# Shaping a minibinder against a putative pyridoxamine 5'-phosphate oxidase domain

The starting design is an 83-residue minibinder that rests its third helix, its fourth helix and the loop between them against the target, a pyridoxamine 5'-phosphate oxidase putative domain-containing protein.

Target sequence: MSNNTIDTTVPPRGDKRRVRQSPNRASYERDDLYAVLDACPIGHVSFIHENWPQSVPTAIARIDDHLYLHGHPKSRLYKALSAGERVCVSACRVDGLVKARSAFHCSMNYRSAVVFGTGVLVTDEEKPALLDSFTDRLIPGSLNDFRPYLTKELKGTALVRLSLDEYSVKIRTGDPIDDEEDIALHHWAGVIPIESSYGVPVKSANMLDGIPIPDELLAQAKP

Starting binder sequence: GPNDTIDELIEQLRQAAEQAQALLNEYEEDPERAASPAGKEVKEAAEQAQIAVSHAQMQSEHFSKDDLRPLIAEYRGVVDRLG

Modelled complex:
Amino acid sequence: MSNNTIDTTVPPRGDKRRVRQSPNRASYERDDLYAVLDACPIGHVSFIHENWPQSVPTAIARIDDHLYLHGHPKSRLYKALSAGERVCVSACRVDGLVKARSAFHCSMNYRSAVVFGTGVLVTDEEKPALLDSFTDRLIPGSLNDFRPYLTKELKGTALVRLSLDEYSVKIRTGDPIDDEEDIALHHWAGVIPIESSYGVPVKSANMLDGIPIPDELLAQAKP
Amino acid sequence: GPNDTIDELIEQLRQAAEQAQALLNEYEEDPERAASPAGKEVKEAAEQAQIAVSHAQMQSEHFSKDDLRPLIAEYRGVVDRLG
Repeated sequence: MSNNTIDTTVPPRGDKRRVRQSPNRASYERDDLYAVLDACPIGHVSFIHENWPQSVPTAIARIDDHLYLHGHPKSRLYKALSAGERVCVSACRVDGLVKARSAFHCSMNYRSAVVFGTGVLVTDEEKPALLDSFTDRLIPGSLNDFRPYLTKELKGTALVRLSLDEYSVKIRTGDPIDDEEDIALHHWAGVIPIESSYGVPVKSANMLDGIPIPDELLAQAKP
Repeated sequence: GPNDTIDELIEQLRQAAEQAQALLNEYEEDPERAASPAGKEVKEAAEQAQIAVSHAQMQSEHFSKDDLRPLIAEYRGVVDRLG
């Protein structure tokens, strides 16, 4: 009962989801997946095209139990997604440098996710509301500070989603793990954190004078 | 040409979109032409060409050359046929 929302089962060998390198960092928990995806505004979509692997960076947003992407329907990326080709989406965020007493034991602290699936095209009826949600995930607090969509913009933009049913998460936290015999050596060891935060907003050079940043966007900024 | 870069193809797409817009402006000078099947086709092409330019300029990594060339040809073809 205590772990029925946590998938602790290692996928079988040959399963594309299985984490093979450093499996002790693996998570298959959905809440861990959500946290990683929500921290990563860019993902890399991987697919095979003409027998050659492709990897295309694009904006991503998780909305409920789906991962959303948008772009031009005639682009290679969105042709692949719309045709239902098998894809993999990866996202990663580095949280720190991990310096051990030996170079061999150095590492990074990080959060990463890999999602496997096929795309489903969002219907024209759903699209405007889901594009609004996508934009608010990408730029939190922005939603009420845009002109309305034009019909041509909606027509010329595909929105595609992937279900979050097949995935893996890999997370490292904490200190370097040195060999026991190295702990007494006179070398520094530890973590240098990498922190990500929003900076002070920089207004566009072409913006009219005297337009204040909306309060919701300002709330993201760090002085 | 067959050696054009992605950036050169995006510029060709932008030029095709400008030509489609110019044709739309011409059709819209006459309400009867604008309301015709041809006028509706020109309007759709001009609008979608501009949106395609916007996507290609913002997200060029989504496109291959084999995606851009048919788009360029499509919009040039509308202008040639209905111009």

Along binder helix 3, E44 forms a salt bridge with target K155, I51 lies against target K152, E153 and G156, and A52 and H55 meet the target loop at H72. From the binder loop, H62 makes backbone hydrogen bonds to target R76 and L77. On helix 4, D67 pairs with the charges of target R76 and K79, and L71 leans on target H72 and K74.

All structures and binding outcomes here are predictions, with no measured affinities behind them. Each candidate is made from the best design so far, called the reference, and compared with it.

## Around the target's H72 loop

What happens with A52->N on binder helix 3 and L71->W on helix 4? The candidate is far less likely to bind, by the model, and is dropped. In the reference, both binder residues touch target H72, and L71 also reaches target K74. The candidate cannot be placed reliably, so its contacts are unknown. Two larger side chains may crowd this loop, but neither can be singled out.

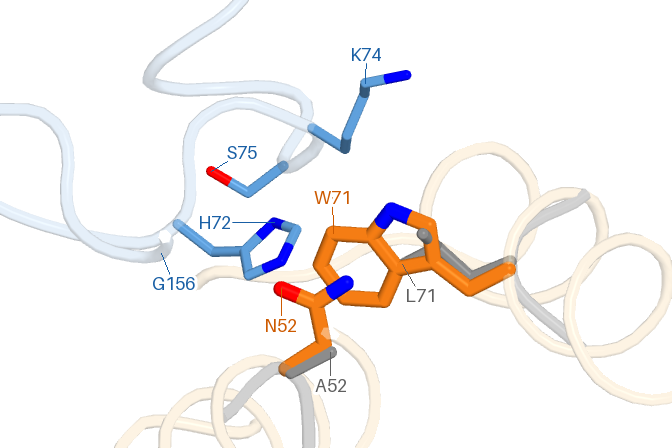
Binder L71->W and A52->N are overlaid on the reference pose near target H72, K74 and S75, with old side chains gray, new ones orange and target residues blue. Dashes in these pictures mark polar contacts in a single prediction; the text follows the consensus of the predictions, so the two can differ.

How does the binder fare with H55->R on helix 3 and S64->M in the loop? It is expected to be a much weaker binder, so the reference stands. Binder H55 fits against target G71, H72 and T157 and hydrogen bonds to T157 and the G156 backbone, while S64 only grazes target R76. The candidate has no dependable pose. A long, charged arginine may suit the site poorly, though the methionine could also be responsible.

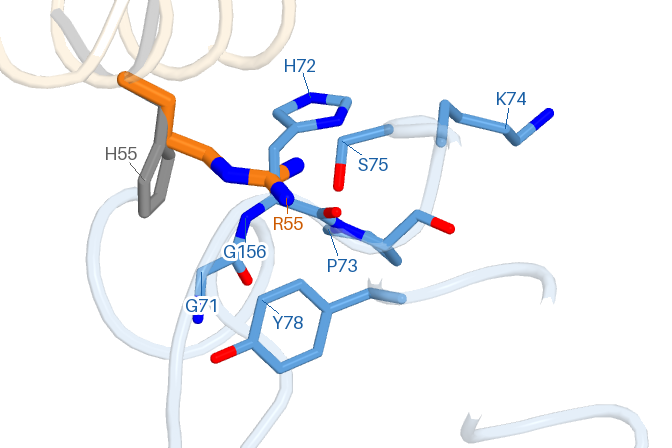
Binder H55->R is overlaid on the reference pose beside target G71, H72, Y78 and G156.

What comes of E47->D and H55->F, both on binder helix 3? The modelled interface improves, and this candidate becomes the reference. The shorter D47 still lies against target K152. F55 keeps the contacts with target G71, H72 and T157 but gives up the histidine's hydrogen bonds, and binder D67 loses its salt bridge to target R76. A nonpolar ring may fill this site well enough to outweigh those losses, although the two mutations are not tested apart.

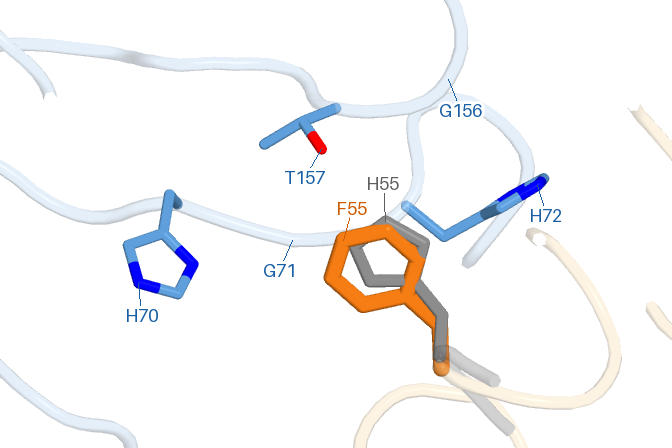
Binder H55->F is shown among target H70, G71, H72, G156 and T157.

## The middle of helix 3 and loop position 64

What is the effect of I51->V on binder helix 3 with S64->I in the loop? The modelled interface deteriorates, and neither mutation is kept. I64 reaches target H49 and R76, where serine only brushed R76. However, valine is one carbon smaller than isoleucine and loses target E153. Binder E44 also loses its salt bridge to target K155, and binder H62 its backbone bond to target L77, which together may outweigh the new packing.

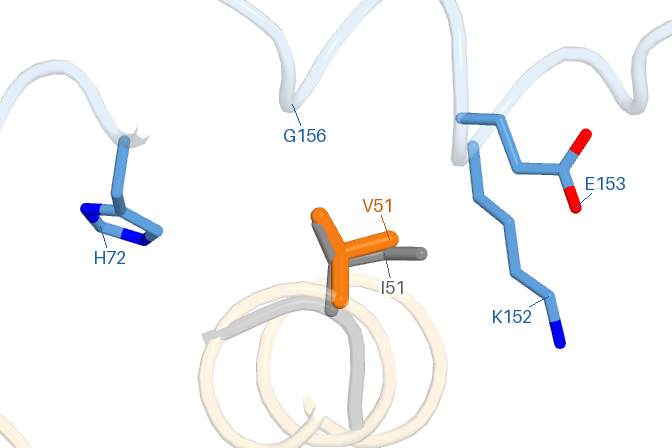
Binder I51->V is shown with target H72, K152, E153 and G156.

And if I51->V comes with its helix neighbour A52->T? Predicted binding is about unchanged, and the reference stays. Binder V51 again holds target K152 and G156 without E153. T52 keeps alanine's contact with target H72 and adds a hydrogen bond to it, as its hydroxyl allows. A small gain and a small loss may cancel, or both may matter little.

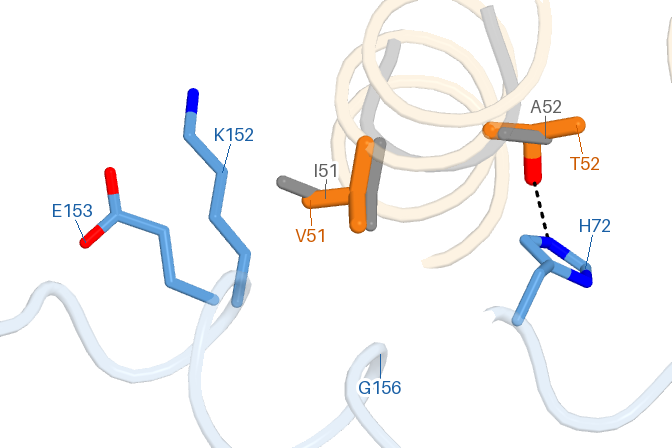
Binder I51->V and A52->T appear beside target H72, K152, E153 and G156.

How do the binder mutations A52->T and S64->I work together? By the model, binding becomes far less likely, and the pair is set aside. In the reference, A52 touches target H72 and S64 skims target R76, but the candidate finds no trustworthy placement. Each mutation has already appeared in a candidate with a defined pose, and the contacts do not explain this result.

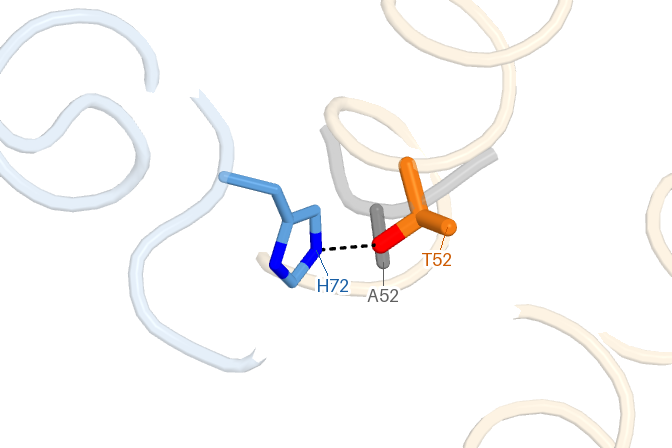
Binder A52->T is shown next to target H72.

What follows from Q48->E and I51->V on binder helix 3? The modelled interface holds level, leaving the reference in place. Binder Q48 only brushes target K152, K155 and G156, and E48 makes no lasting contact, despite bringing a negative charge near two lysines. V51 again lets go of target E153. A nearby opposite charge seems to offer little unless the side chains actually meet.

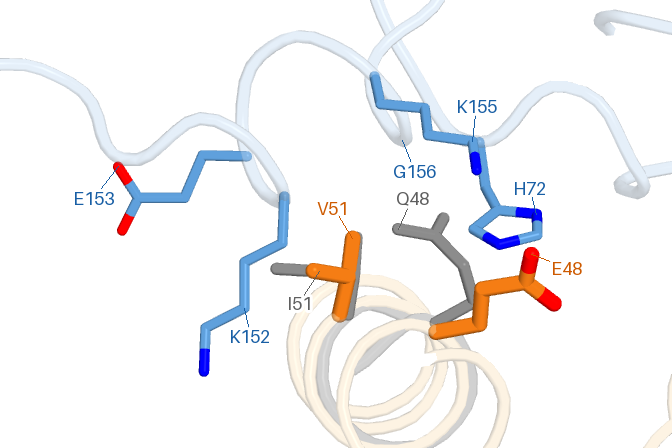
Binder I51->V and Q48->E are drawn with target K152, E153, K155 and G156.

## The binder loop and its flanking helices

What do H62->F in the binder loop and L71->Q on helix 4 do? A much weaker binder is predicted, so both are discarded. Binder H62 nestles against target V56 and L77, hydrogen bonds to T58 and pairs its backbone with those of R76 and L77. Binder L71 rests on target K74. No reliable pose emerges for the candidate. Phenylalanine lacks histidine's hydrogen-bonding nitrogens, and glutamine makes a nonpolar contact polar, so either could account for the loss.

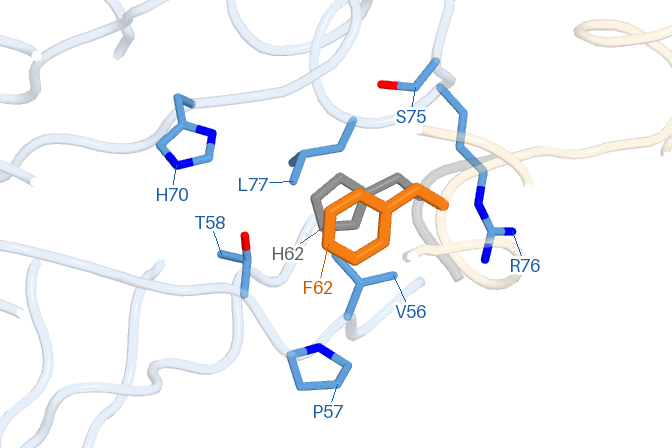
Binder H62->F is shown among target V56, P57, T58, R76 and L77.

Where does A52->T on binder helix 3 lead when joined by Q59->S in the loop? This candidate is expected to be a stronger binder and takes over as the reference. T52 again adds a hydrogen bond to target H72. Binder Q59 only skirted target T58, H70, G71 and H72, and S59 has no persistent contact. The new bond may help, or the smaller serine may relieve crowding. Given threonine's mixed showing so far, it cannot take the credit alone.

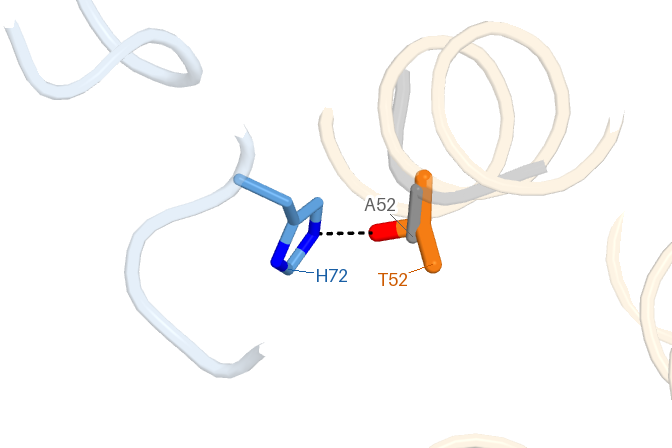
Target H72 is drawn beside the binder mutation A52->T.

What about V53->L on binder helix 3 with S64->I in the loop? The model rates this candidate less likely to bind, and it is not carried forward. Neither residue at position 53 holds a target contact, while I64 settles against target R76, which serine hardly reached. The pose shifts: binder Q48 gains a hydrogen bond to target K74, but binder E44, Q50 and E61 lose interactions with target K155, K152 and P57, respectively. That movement may cost more than the local packing gains.

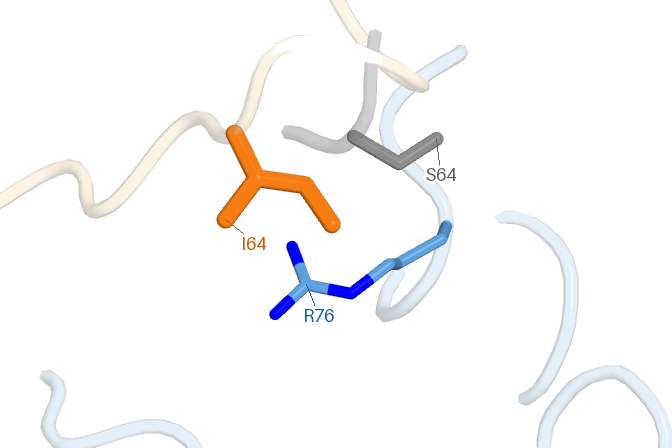
Binder S64->I is shown with target R76.

How does S64->I fare alongside P70->G on binder helix 4? The modelled interface improves, and both mutations enter the reference. I64 again turns a glancing contact with target R76 into packing, while neither P70 nor G70 engages the target. Binder Q48 gains a hydrogen bond to the backbone of target K152, binder L71 regains target H72, and binder D66 no longer sits near the like charge of target E50. Removing a rigid proline may let helix 4 adjust to accommodate the isoleucine.

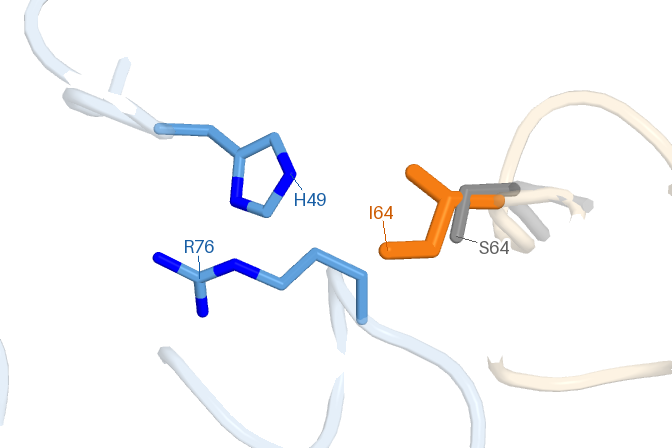
Binder S64->I appears with target H49 and R76.

What results from E61->I and F63->L, both in the binder loop? The modelled interface deteriorates sharply, and the reference is retained. Binder E61 touches target V56 and P57, whereas I61 keeps only P57. L63 meets target H72 and S75 as F63 did, but without a flat aromatic face. Farther off, binder E44 loses target K155, and Q48 trades its bond to target K152 for one to K74. The loop may therefore help to seat helix 3, though the mutations' separate effects are unknown.

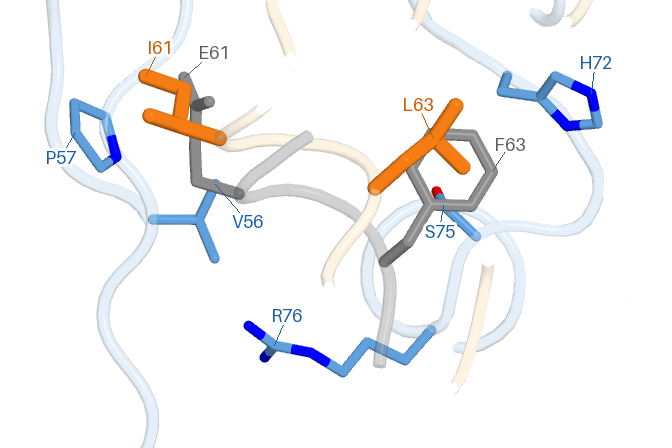
Binder F63->L and E61->I are shown with target V56, P57, H72 and S75.

## The contact face and positions outside it

What changes with P2->E near the binder's N terminus and I51->V on helix 3? The candidate is about as likely to bind, by the model, so the reference remains. Position 2 has no stable contact with the target as either residue. V51 gives up target E153, and binder E44 loses its packing against target K155, with little apparent cost.

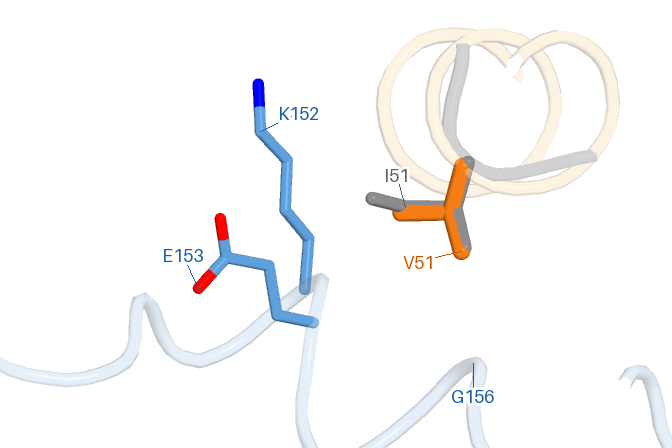
Binder I51->V is drawn against target K152, E153 and G156.

How does binder helix 3 respond to I51->V combined with V53->L? Expected binding strength stays about the same, and the pair is not adopted. V51 retains target K152 and G156 but not E153, and L53, like the valine it replaces, forms no regular target contact. This again suggests that reaching E153 is dispensable.

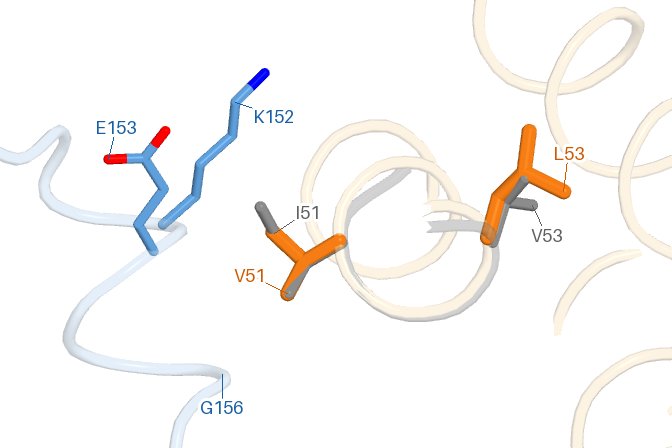
Binder I51->V and V53->L are shown with target K152, E153 and G156.

What happens with F63->Y in the binder loop and L71->I on helix 4? The prediction is a weaker binder, and the reference is unchanged. Y63 keeps phenylalanine's contacts with target H72 and S75 and adds a hydrogen bond to H72. However, I71 keeps only target K74, losing leucine's contact with H72, and binder H62 loses target Y78. The lost packing may outweigh the extra bond, but either mutation could be the cause.

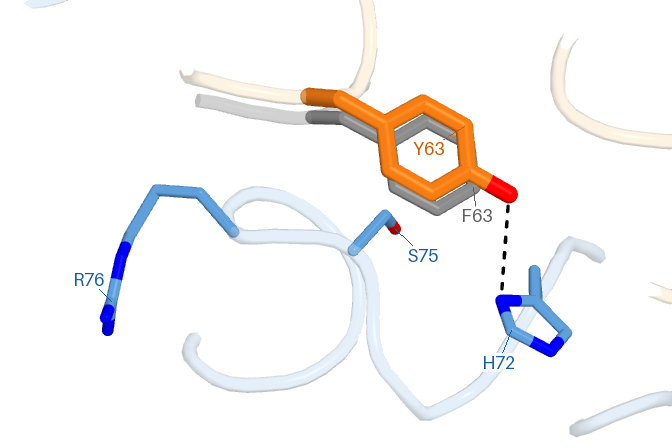
Binder F63->Y is shown beside target H72, S75 and R76.

## The whole interface

The best design overall is the one formed by adding S64->I and P70->G, and it also carries E47->D, H55->F, A52->T and Q59->S. It has a confidently modelled interface and is expected to be a much stronger binder than the starting design.

Final binder sequence: GPNDTIDELIEQLRQAAEQAQALLNEYEEDPERAASPAGKEVKEAADQAQITVSFAQMSSEHFIKDDLRGLIAEYRGVVDRLG

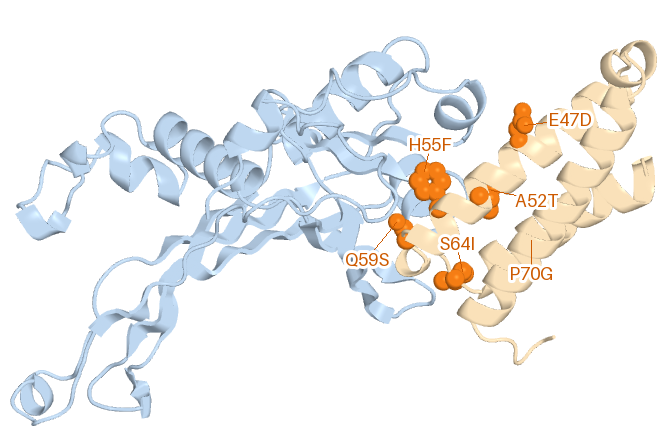
The final complex shows the target in pale blue and the binder in pale orange, with side chains that differ from the start as orange spheres.

The predictions favor a binder that surrounds target H72 with a small threonine at 52, phenylalanines at 55 and 63, and leucine at 71. In the binder loop, they favor keeping E61 against target V56 and P57, and H62 hydrogen bonded to target T58 and the backbone of R76 and L77. Acidic side chains complement the target's lysines: binder E44, D67 and E74 form salt bridges with K155, K79 and K74, respectively. Binder D47, Q48, Q50 and I51 gather around target K152, and valine is usually tolerated in place of that isoleucine.

Some preferences depend on context. Isoleucine at binder position 64 features in a predicted gain only when it arrives with G70, and threonine at 52 only when it arrives with S59. Since every mutation comes with a partner, the warnings also apply to pairs. The predictions most strongly disfavor N52 with W71, R55 with M64, F62 with Q71, I61 with L63, and T52 with I64 while Q59 and P70 remain. They favor added contacts that leave helix 3 and the loop seated together on the target.